Student: A proline in a loop, flanked by alanine and glycine, marks our site on a HicA family addiction module toxin from an Actinomycetes bacterium. The binder is an antibody Fv, numbered sequentially along each chain.

Target: MVDPRFPSMKAKQLRRVIDRLGYVRARKGSGSHQTLKAPGRPTIVWAHHDGATLAPGLVHAVLCKQIGLDVEEALALLSKKGR

Starting binder: VH: QVQLVQSGAEVKKPGSSVKVSCKASGGSSDDILIGWVRQAPGQGLEWVGSVIIVTGRTNYARKFQGRVTITADKSSNIAYMELTSLRFEDTAVYYCARFDLGEQSSPDGYTSAFLDVWGQGTTVTVSS VL: QSALTQPPSASGSPGQSVTISCTGTYNDIGKRNYVSWYQQHAGKVPKLMIFEVSKRPSGVPDRFSGSKSGNTASLTVSGLQAEDEADYYCSSLQGPYQIYVFGGGTKLTVL

Predicted complex (target, then binder):
């Protein structure tokens, strides 16, 4: 069961959160897959179109399973707006 | 192929600010990370912070948080480092360097980072 | 949060091997493979010699090698030559904020 504090959100919104962790596109690409890298973080593959709505469980999986943040780190990151 | 060329030496008074530029040329990647490293006379290398030129996103060493601003102009591929409220101990050579991301070679999937191309350095002297 | 610790100096005669240590914490060195080594001759810019603990960039002689054991990384220079006289710095990414850090540097003297 995912922590109920995890929201659903558009993929574009989660991508902005990921970018704040320092992720960059590692290679030029076409199509729906992007390899993202950040210093000292796991490489991830981003394949969600901007308009997709991501369920809370997927938001949690991206931030905590793929990227490896602790739940409290992930929630703090999601609560920051604009800055 | 990548080259980093920095702005010239600066002499500044305590309490003032300095802005050093770093122009990246010759690369084929759109996502260039520029790191800033300083070296005071007779001292070691010290990390200041970084910027991703295309996005402008920064990461600052805690020691410099609040006094440093690192920016980028993506149209010209120039990164800037500005240090404010200068002190005598800020006298140093300031290097920019390209922050290369290692290929996925580790079983754990974690990305390394290392400085494979260095600018020539910019001497900043803080003197009254 | 801890700095990476290097001996301030090391020395060897031509043809010998010298090892320079770089000690940090589990989160700085032991957990991941982020250690790099930089060579700096007097008055020159630093040059990357080793990345990802043990990898050598193109153009760096194979007498430079890197390793780690636990929380200590090592740079070994074999077949020591006069031109190897320089300052050597280790570096890593310091968690959890992924801040890049350097060791204090080691002055290598060739006798």

Tutor: That is the target's Pro39. All structures and binding changes here come from computer prediction, not the lab. Each variant is compared with its parent, the best design so far.

Student: Heavy Thr111 lies against target Lys37 and Ala38 and hydrogen-bonds with Gly40, Arg41 and Thr43. Light Leu93 touches Pro39. Is arginine in place of Thr111, with phenylalanine in place of Leu93, an upgrade?

Tutor: No, a large predicted downgrade, with no reliable placement on the target. Either larger side chain might crowd the loop.

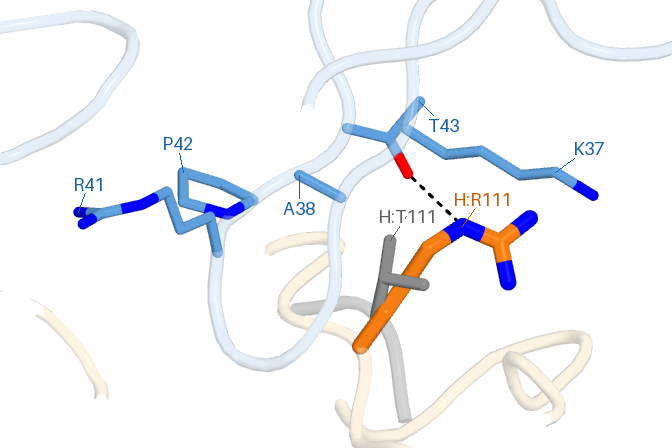
Arginine in place of heavy Thr111 near target Lys37, Ala38 and Arg41 to Thr43, with the old side chain gray, the new orange and the target blue. Throughout, dashed lines are the polar contacts of just the one model drawn; only those that persist from model to model count as bonds in the text.

Student: Should we avoid lysine in place of heavy Thr111, with threonine in place of heavy Gln104, which grazes target Lys37 and Thr43?

Tutor: Yes, predicted binding plummets, and the placement is again uncertain. Both variants put a long positive side chain near Lys37 and Arg41, a plausible shared cause.

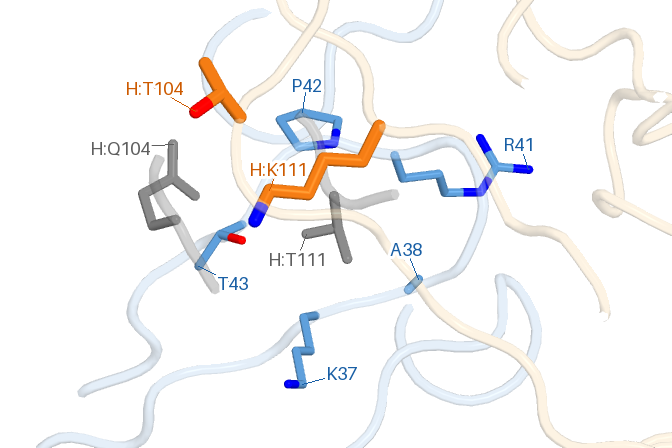
Lysine in place of heavy Thr111 and threonine in place of heavy Gln104, near target Lys37, Arg41 and Thr43.

Student: Heavy Ile52 touches target Gly22 and Val24; heavy Phe99 has no lasting contact. Does threonine in place of Ile52, with asparagine in place of Phe99, undermine the parent?

Tutor: Yes, in the model it does. Thr52 keeps only Val24, Asn99 skims Pro39, and neighbors lose contact with Lys37 and Pro39 despite gains elsewhere. Polar replacements may suit this greasy patch poorly.

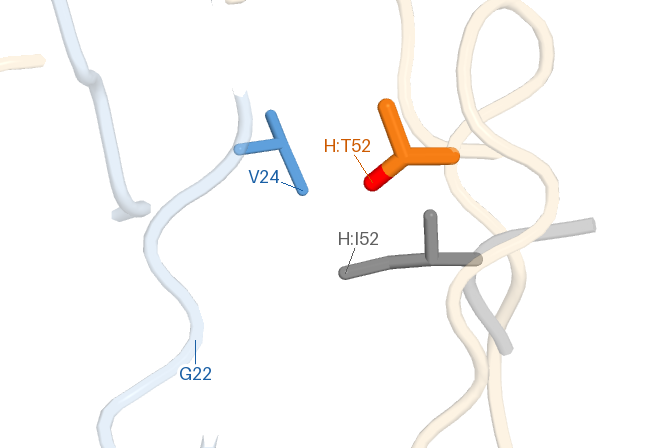
Threonine in place of heavy Ile52, beside target Gly22 and Val24.

Student: On the heavy chain, Leu33 touches target Val24 and Pro39, Leu101 touches Lys37 and Pro39, Gly109 pairs backbones with Thr43, and Tyr110 covers Arg41 and Pro42. Does isoleucine in place of both Leu33 and Gly109, phenylalanine in place of Leu101 and serine in place of Tyr110 strengthen the hold?

Tutor: No, predicted binding weakens. Ile33 keeps its partners and Phe101 adds Val24 and Ala38, but Ile109 loses Thr43, Ser110 loses Pro42, and Thr111 loosens. The disturbed loop probably outweighs the added packing.

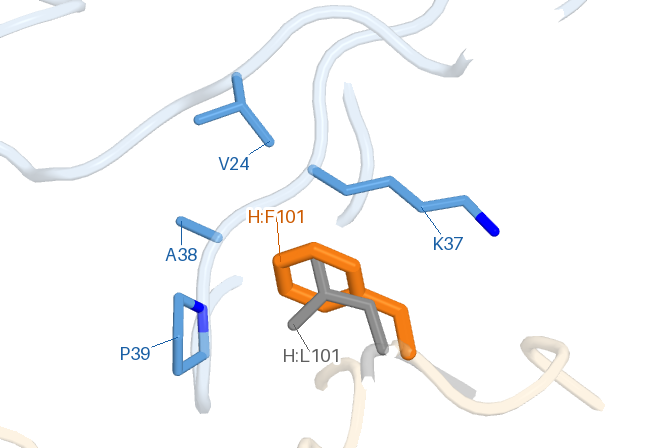
Phenylalanine in place of heavy Leu101, among target Val24 and Lys37 to Pro39.

Student: Heavy Arg57 rests against target Arg20. Is lysine in place of Arg57, with phenylalanine in place of heavy Gly109, Thr43's partner, an upgrade?

Tutor: No, a steep predicted downgrade, without a trustworthy placement. Lysine preserves the charge, so I suspect the bulk at 109.

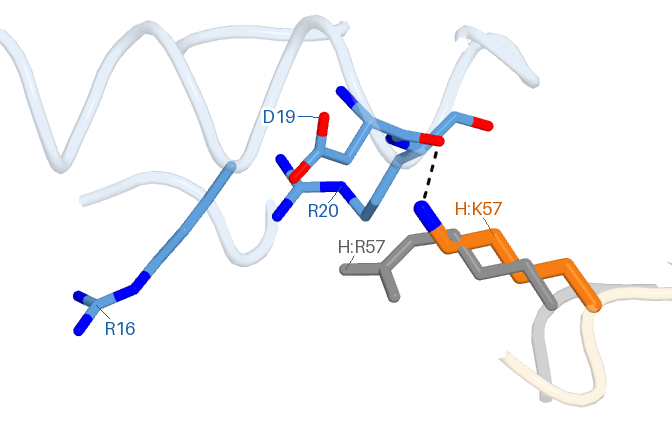
Lysine in place of heavy Arg57, near target Arg16, Asp19 and Arg20.

Student: Should we avoid valine in place of heavy Ile52, by target Gly22 and Val24, with arginine in place of light Pro96, which has no regular contact?

Tutor: No, the pair boosts predicted binding and becomes the parent. Val52 keeps Val24, Arg96 forms a salt bridge with target Glu73, and heavy Asp31 forms one with Arg25. The charge pairs may help, but neither mutation is isolated.

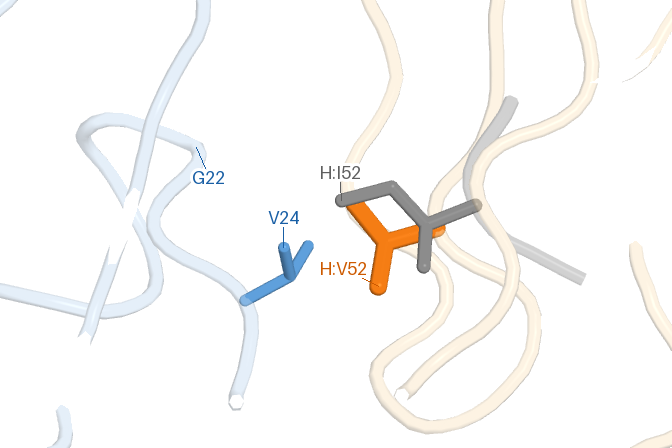
Valine in place of heavy Ile52, beside target Gly22 and Val24.

Student: Heavy Leu33 now touches only Pro39, and heavy Arg57 also bonds to target Arg20's backbone. Does isoleucine in place of Leu33, with phenylalanine in place of Arg57, undermine the parent?

Tutor: No, it is predicted to build on it, and both carry forward. Ile33 spans Val24 and Pro39, while Phe57 covers Arg20, Leu21 and Gly22. Better packing and less positive charge beside Arg20 could both contribute.

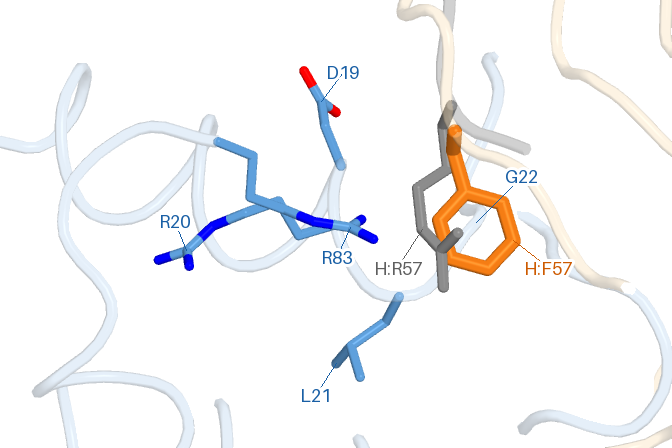
Phenylalanine in place of heavy Arg57, near target Asp19 to Gly22 and Arg83.

Student: Heavy Asp31 bridges to target Arg25, heavy Val52 touches Val24, heavy Leu101 touches Lys37 and Pro39, and light Arg96 now only grazes Glu73. Do phenylalanine in place of Asp31, threonine in place of Val52, isoleucine in place of Leu101 and leucine in place of Arg96 strengthen the hold?

Tutor: No, predicted binding is much weaker. Phe31 touches Val24 and Ala26 but abandons Arg25, Thr52 hardly reaches Val24, and Ile101 loses Lys37. Leu96 still skims Glu73. The losses probably add up.

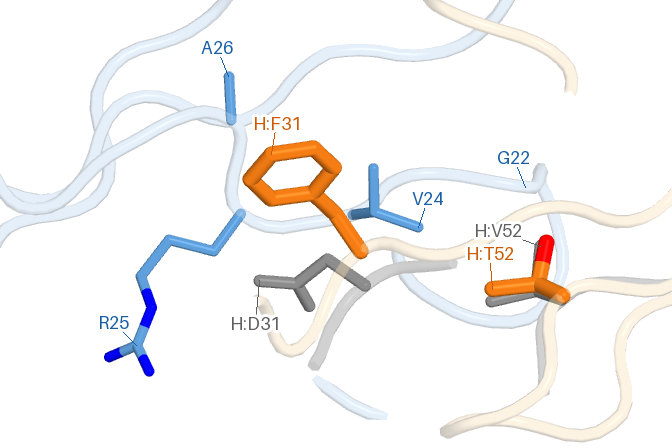
Phenylalanine in place of heavy Asp31 and threonine in place of heavy Val52, near target Gly22 and Val24 to Ala26.

Student: Heavy Glu103 grazes target Arg27 and Lys37, heavy Ser105 grazes Lys37, and heavy Ser28 and Asp108 have no lasting contacts. Is aspartate in place of both Glu103 and Ser105, asparagine in place of Ser28 and glycine in place of Asp108 an upgrade?

Tutor: Yes, a predicted upgrade, and the new parent. Asp105 bridges to Lys37 and touches Thr35, Gly108 pairs backbones with Thr43, and heavy Pro107 reaches Val45. Asn28 and Asp103 touch little or nothing. A well-placed acid and a more flexible loop plausibly help.

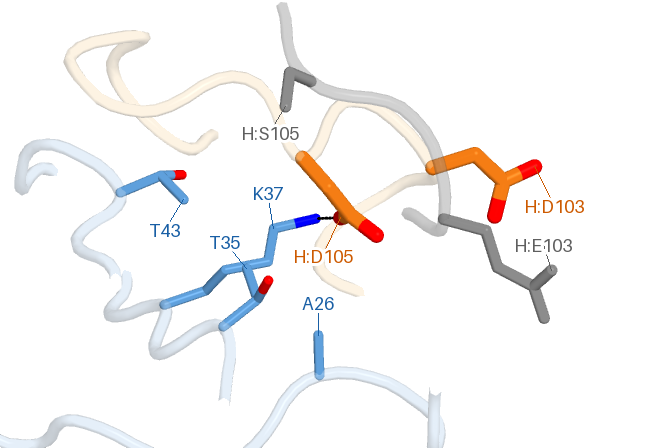
Aspartate in place of heavy Ser105 and Glu103, near target Thr35, Lys37 and Thr43.

Student: Heavy Ile33, Val52 and Leu101 together cover target Val24, Lys37 and Pro39, and heavy Gly109 holds Thr43. Should we avoid threonine in place of Ile33, alanine in place of Val52, tyrosine in place of Leu101 and aspartate in place of Gly109?

Tutor: Yes, predicted binding drops. Tyr101 adds Val24 and Asp109 keeps the backbone bonds, but Thr33 and Ala52 only skim Val24, and Thr33 loses Pro39. Thinner hydrophobic cover is a likely cause.

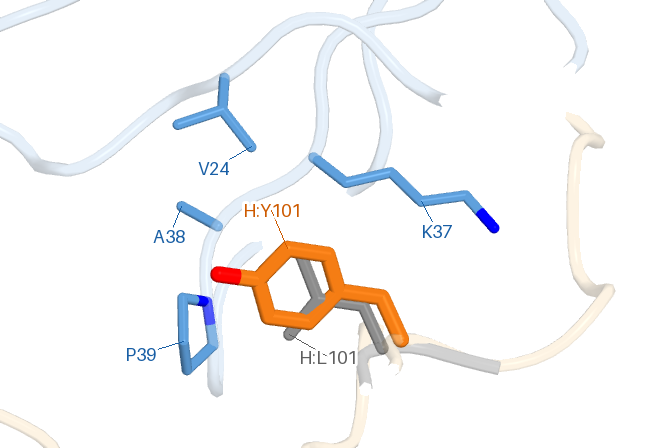
Tyrosine in place of heavy Leu101, among target Val24 and Lys37 to Pro39.

Student: Heavy Leu101 lies against target Lys37 and Pro39, and heavy Ser112 brushes Pro39. Does alanine in place of Leu101, with asparagine in place of Ser112, undermine the parent?

Tutor: Yes, severely in the prediction, which finds no dependable placement. Alanine may leave a gap, or asparagine may crowd the proline.

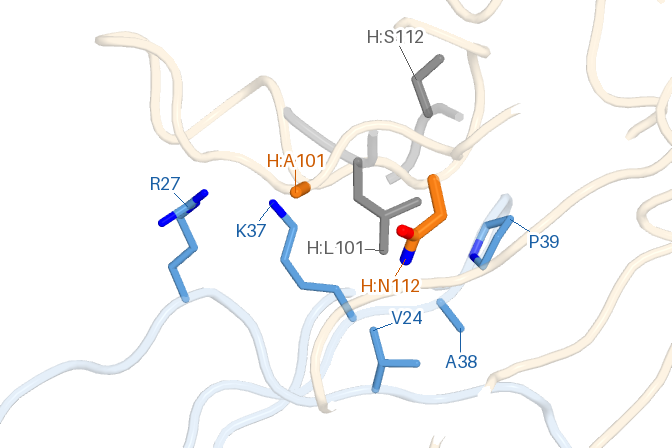
Asparagine in place of heavy Ser112 and alanine in place of heavy Leu101, laid onto the parent's pose near target Lys37 to Pro39.

Student: Heavy Tyr110 covers target Arg41 and Pro42; light Arg96 grazes Arg41 and Glu73. Does tryptophan in place of Tyr110, with proline in place of Arg96, strengthen the hold?

Tutor: No, predicted binding stays about level, so the parent remains. Trp110 adds Gly40, Pro96 makes no lasting contact, and heavy Asp31 loses its salt bridge. Another aromatic seems tolerated, and Arg96 looks dispensable here.

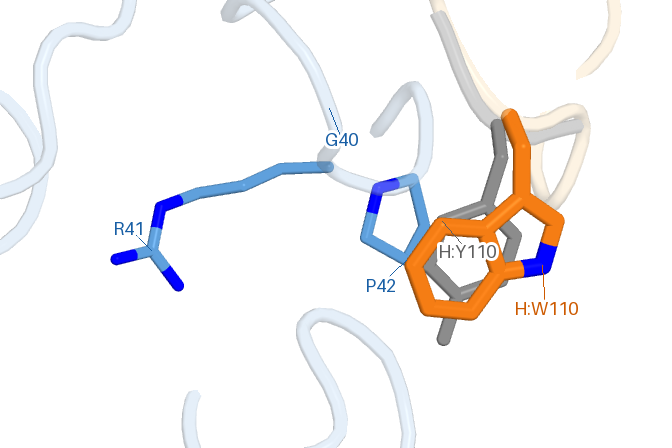
Tryptophan in place of heavy Tyr110, against target Gly40 to Pro42.

Student: Heavy Pro107 touches target Val45, heavy Gly108 pairs with Thr43, heavy Tyr110 covers Arg41 and Pro42, and light Leu93 meets Pro39. Is isoleucine in place of both Pro107 and Gly108, valine in place of Tyr110 and asparagine in place of Leu93 an upgrade?

Tutor: No, a large predicted downgrade. Val110 still covers Gly40 to Pro42, but both isoleucines lose contact and Asn93 only skims the target. The loop probably changes shape, shedding backbone bonds to Lys37.

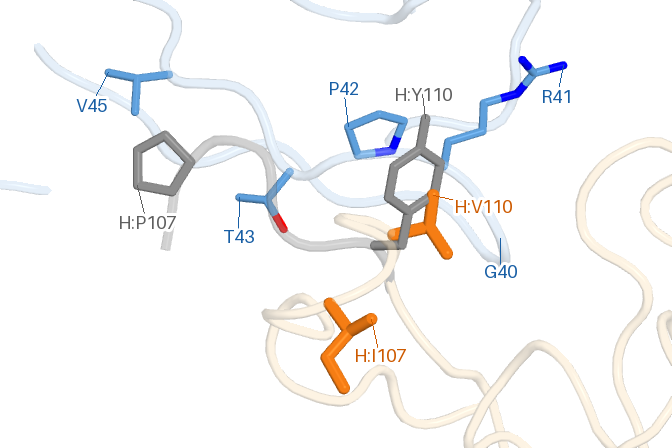
Valine in place of heavy Tyr110 and isoleucine in place of heavy Pro107, near target Gly40 to Thr43 and Val45.

Student: Heavy Phe57 covers target Arg20 to Gly22, and light Tyr34 touches Gly40. Should we avoid leucine in place of Phe57 with serine in place of Tyr34?

Tutor: Yes, predicted binding falls sharply. Leu57 keeps only Arg20, and Ser34 loses Gly40. Either lost ring could matter; this variant cannot say which.

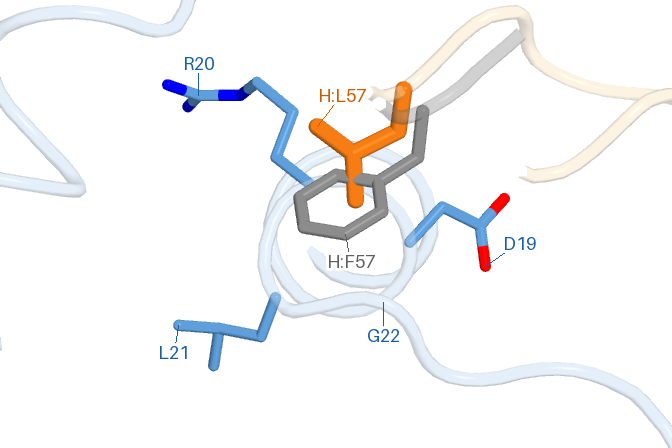
Leucine in place of heavy Phe57, near target Asp19 to Gly22.

Student: Heavy Ile33 spans target Val24 and Pro39. Does leucine in place of Ile33, with phenylalanine in place of light Tyr34, beside Gly40, undermine the parent?

Tutor: Yes, the model says so. Phe34 keeps Gly40, but Leu33 loses Val24. Isoleucine's branching may fit better, or tyrosine's hydroxyl may matter.

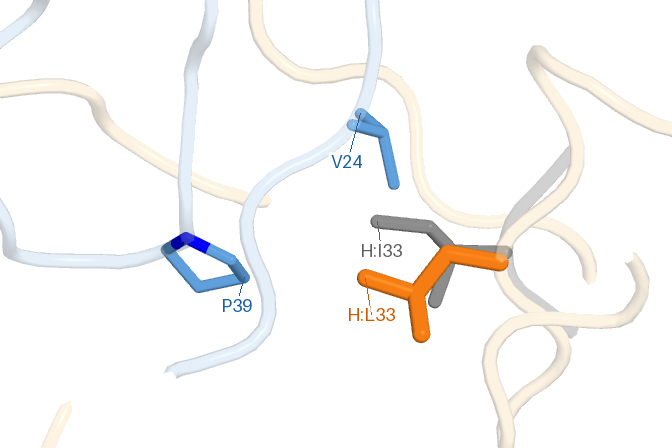
Leucine in place of heavy Ile33, near target Val24 and Pro39.

Student: Does alanine in place of heavy Phe57, over target Arg20 to Gly22, with isoleucine in place of light Leu93, against Pro39, strengthen the hold?

Tutor: Yes, predicted binding strengthens, and both are kept. Ala57 touches only Arg20, but heavy Val52 reaches Gly22, and Ile93 adds Gly40, perhaps tightening the fit. So 57 needs no ring here, which points suspicion at the earlier serine in place of light Tyr34.

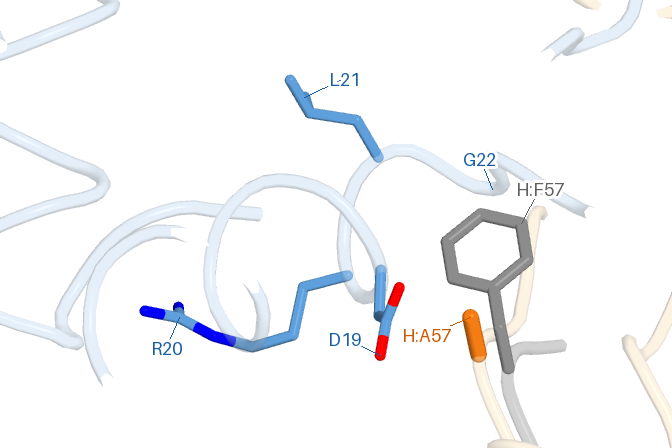
Alanine in place of heavy Phe57, near target Asp19 to Gly22.

Student: Which design is best overall?

Tutor: That last variant, predicted to bind far better than the start, with a confidently modelled interface.

Final binder: VH: QVQLVQSGAEVKKPGSSVKVSCKASGGNSDDIIIGWVRQAPGQGLEWVGSVVIVTGATNYARKFQGRVTITADKSSNIAYMELTSLRFEDTAVYYCARFDLGDQDSPGGYTSAFLDVWGQGTTVTVSS VL: QSALTQPPSASGSPGQSVTISCTGTYNDIGKRNYVSWYQQHAGKVPKLMIFEVSKRPSGVPDRFSGSKSGNTASLTVSGLQAEDEADYYCSSIQGRYQIYVFGGGTKLTVL

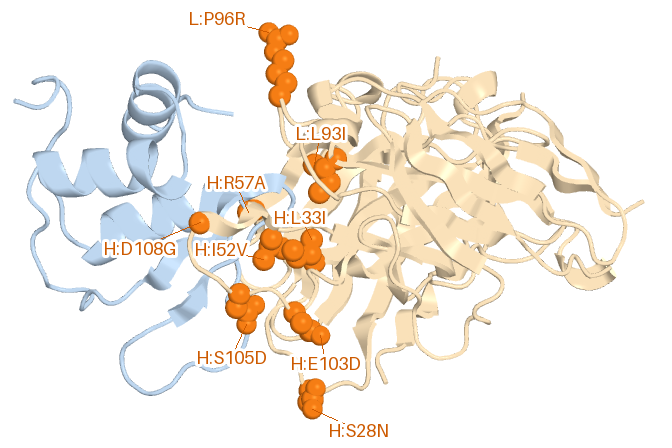
The final complex, with the target pale blue, the binder pale orange and side chains differing from the start as orange spheres.

Student: What does this target want?

Tutor: Mutations came in groups, so single assignments are inferences. The predictions favor hydrophobic side chains around target Val24 and Pro39: isoleucine at heavy 33 and light 93, valine at heavy 52 and leucine at heavy 101. They favor aspartates at heavy 31 and 105, facing Arg25 and Lys37, and a small, uncharged residue at heavy 57.

Along target Gly40 to Val45, they favor heavy Pro107, Gly108 and Gly109, an aromatic at heavy 110, heavy Thr111 and light Tyr34. They disfavor long positive side chains at heavy 111, bulk replacing those glycines, and small or polar residues in the hydrophobic patch.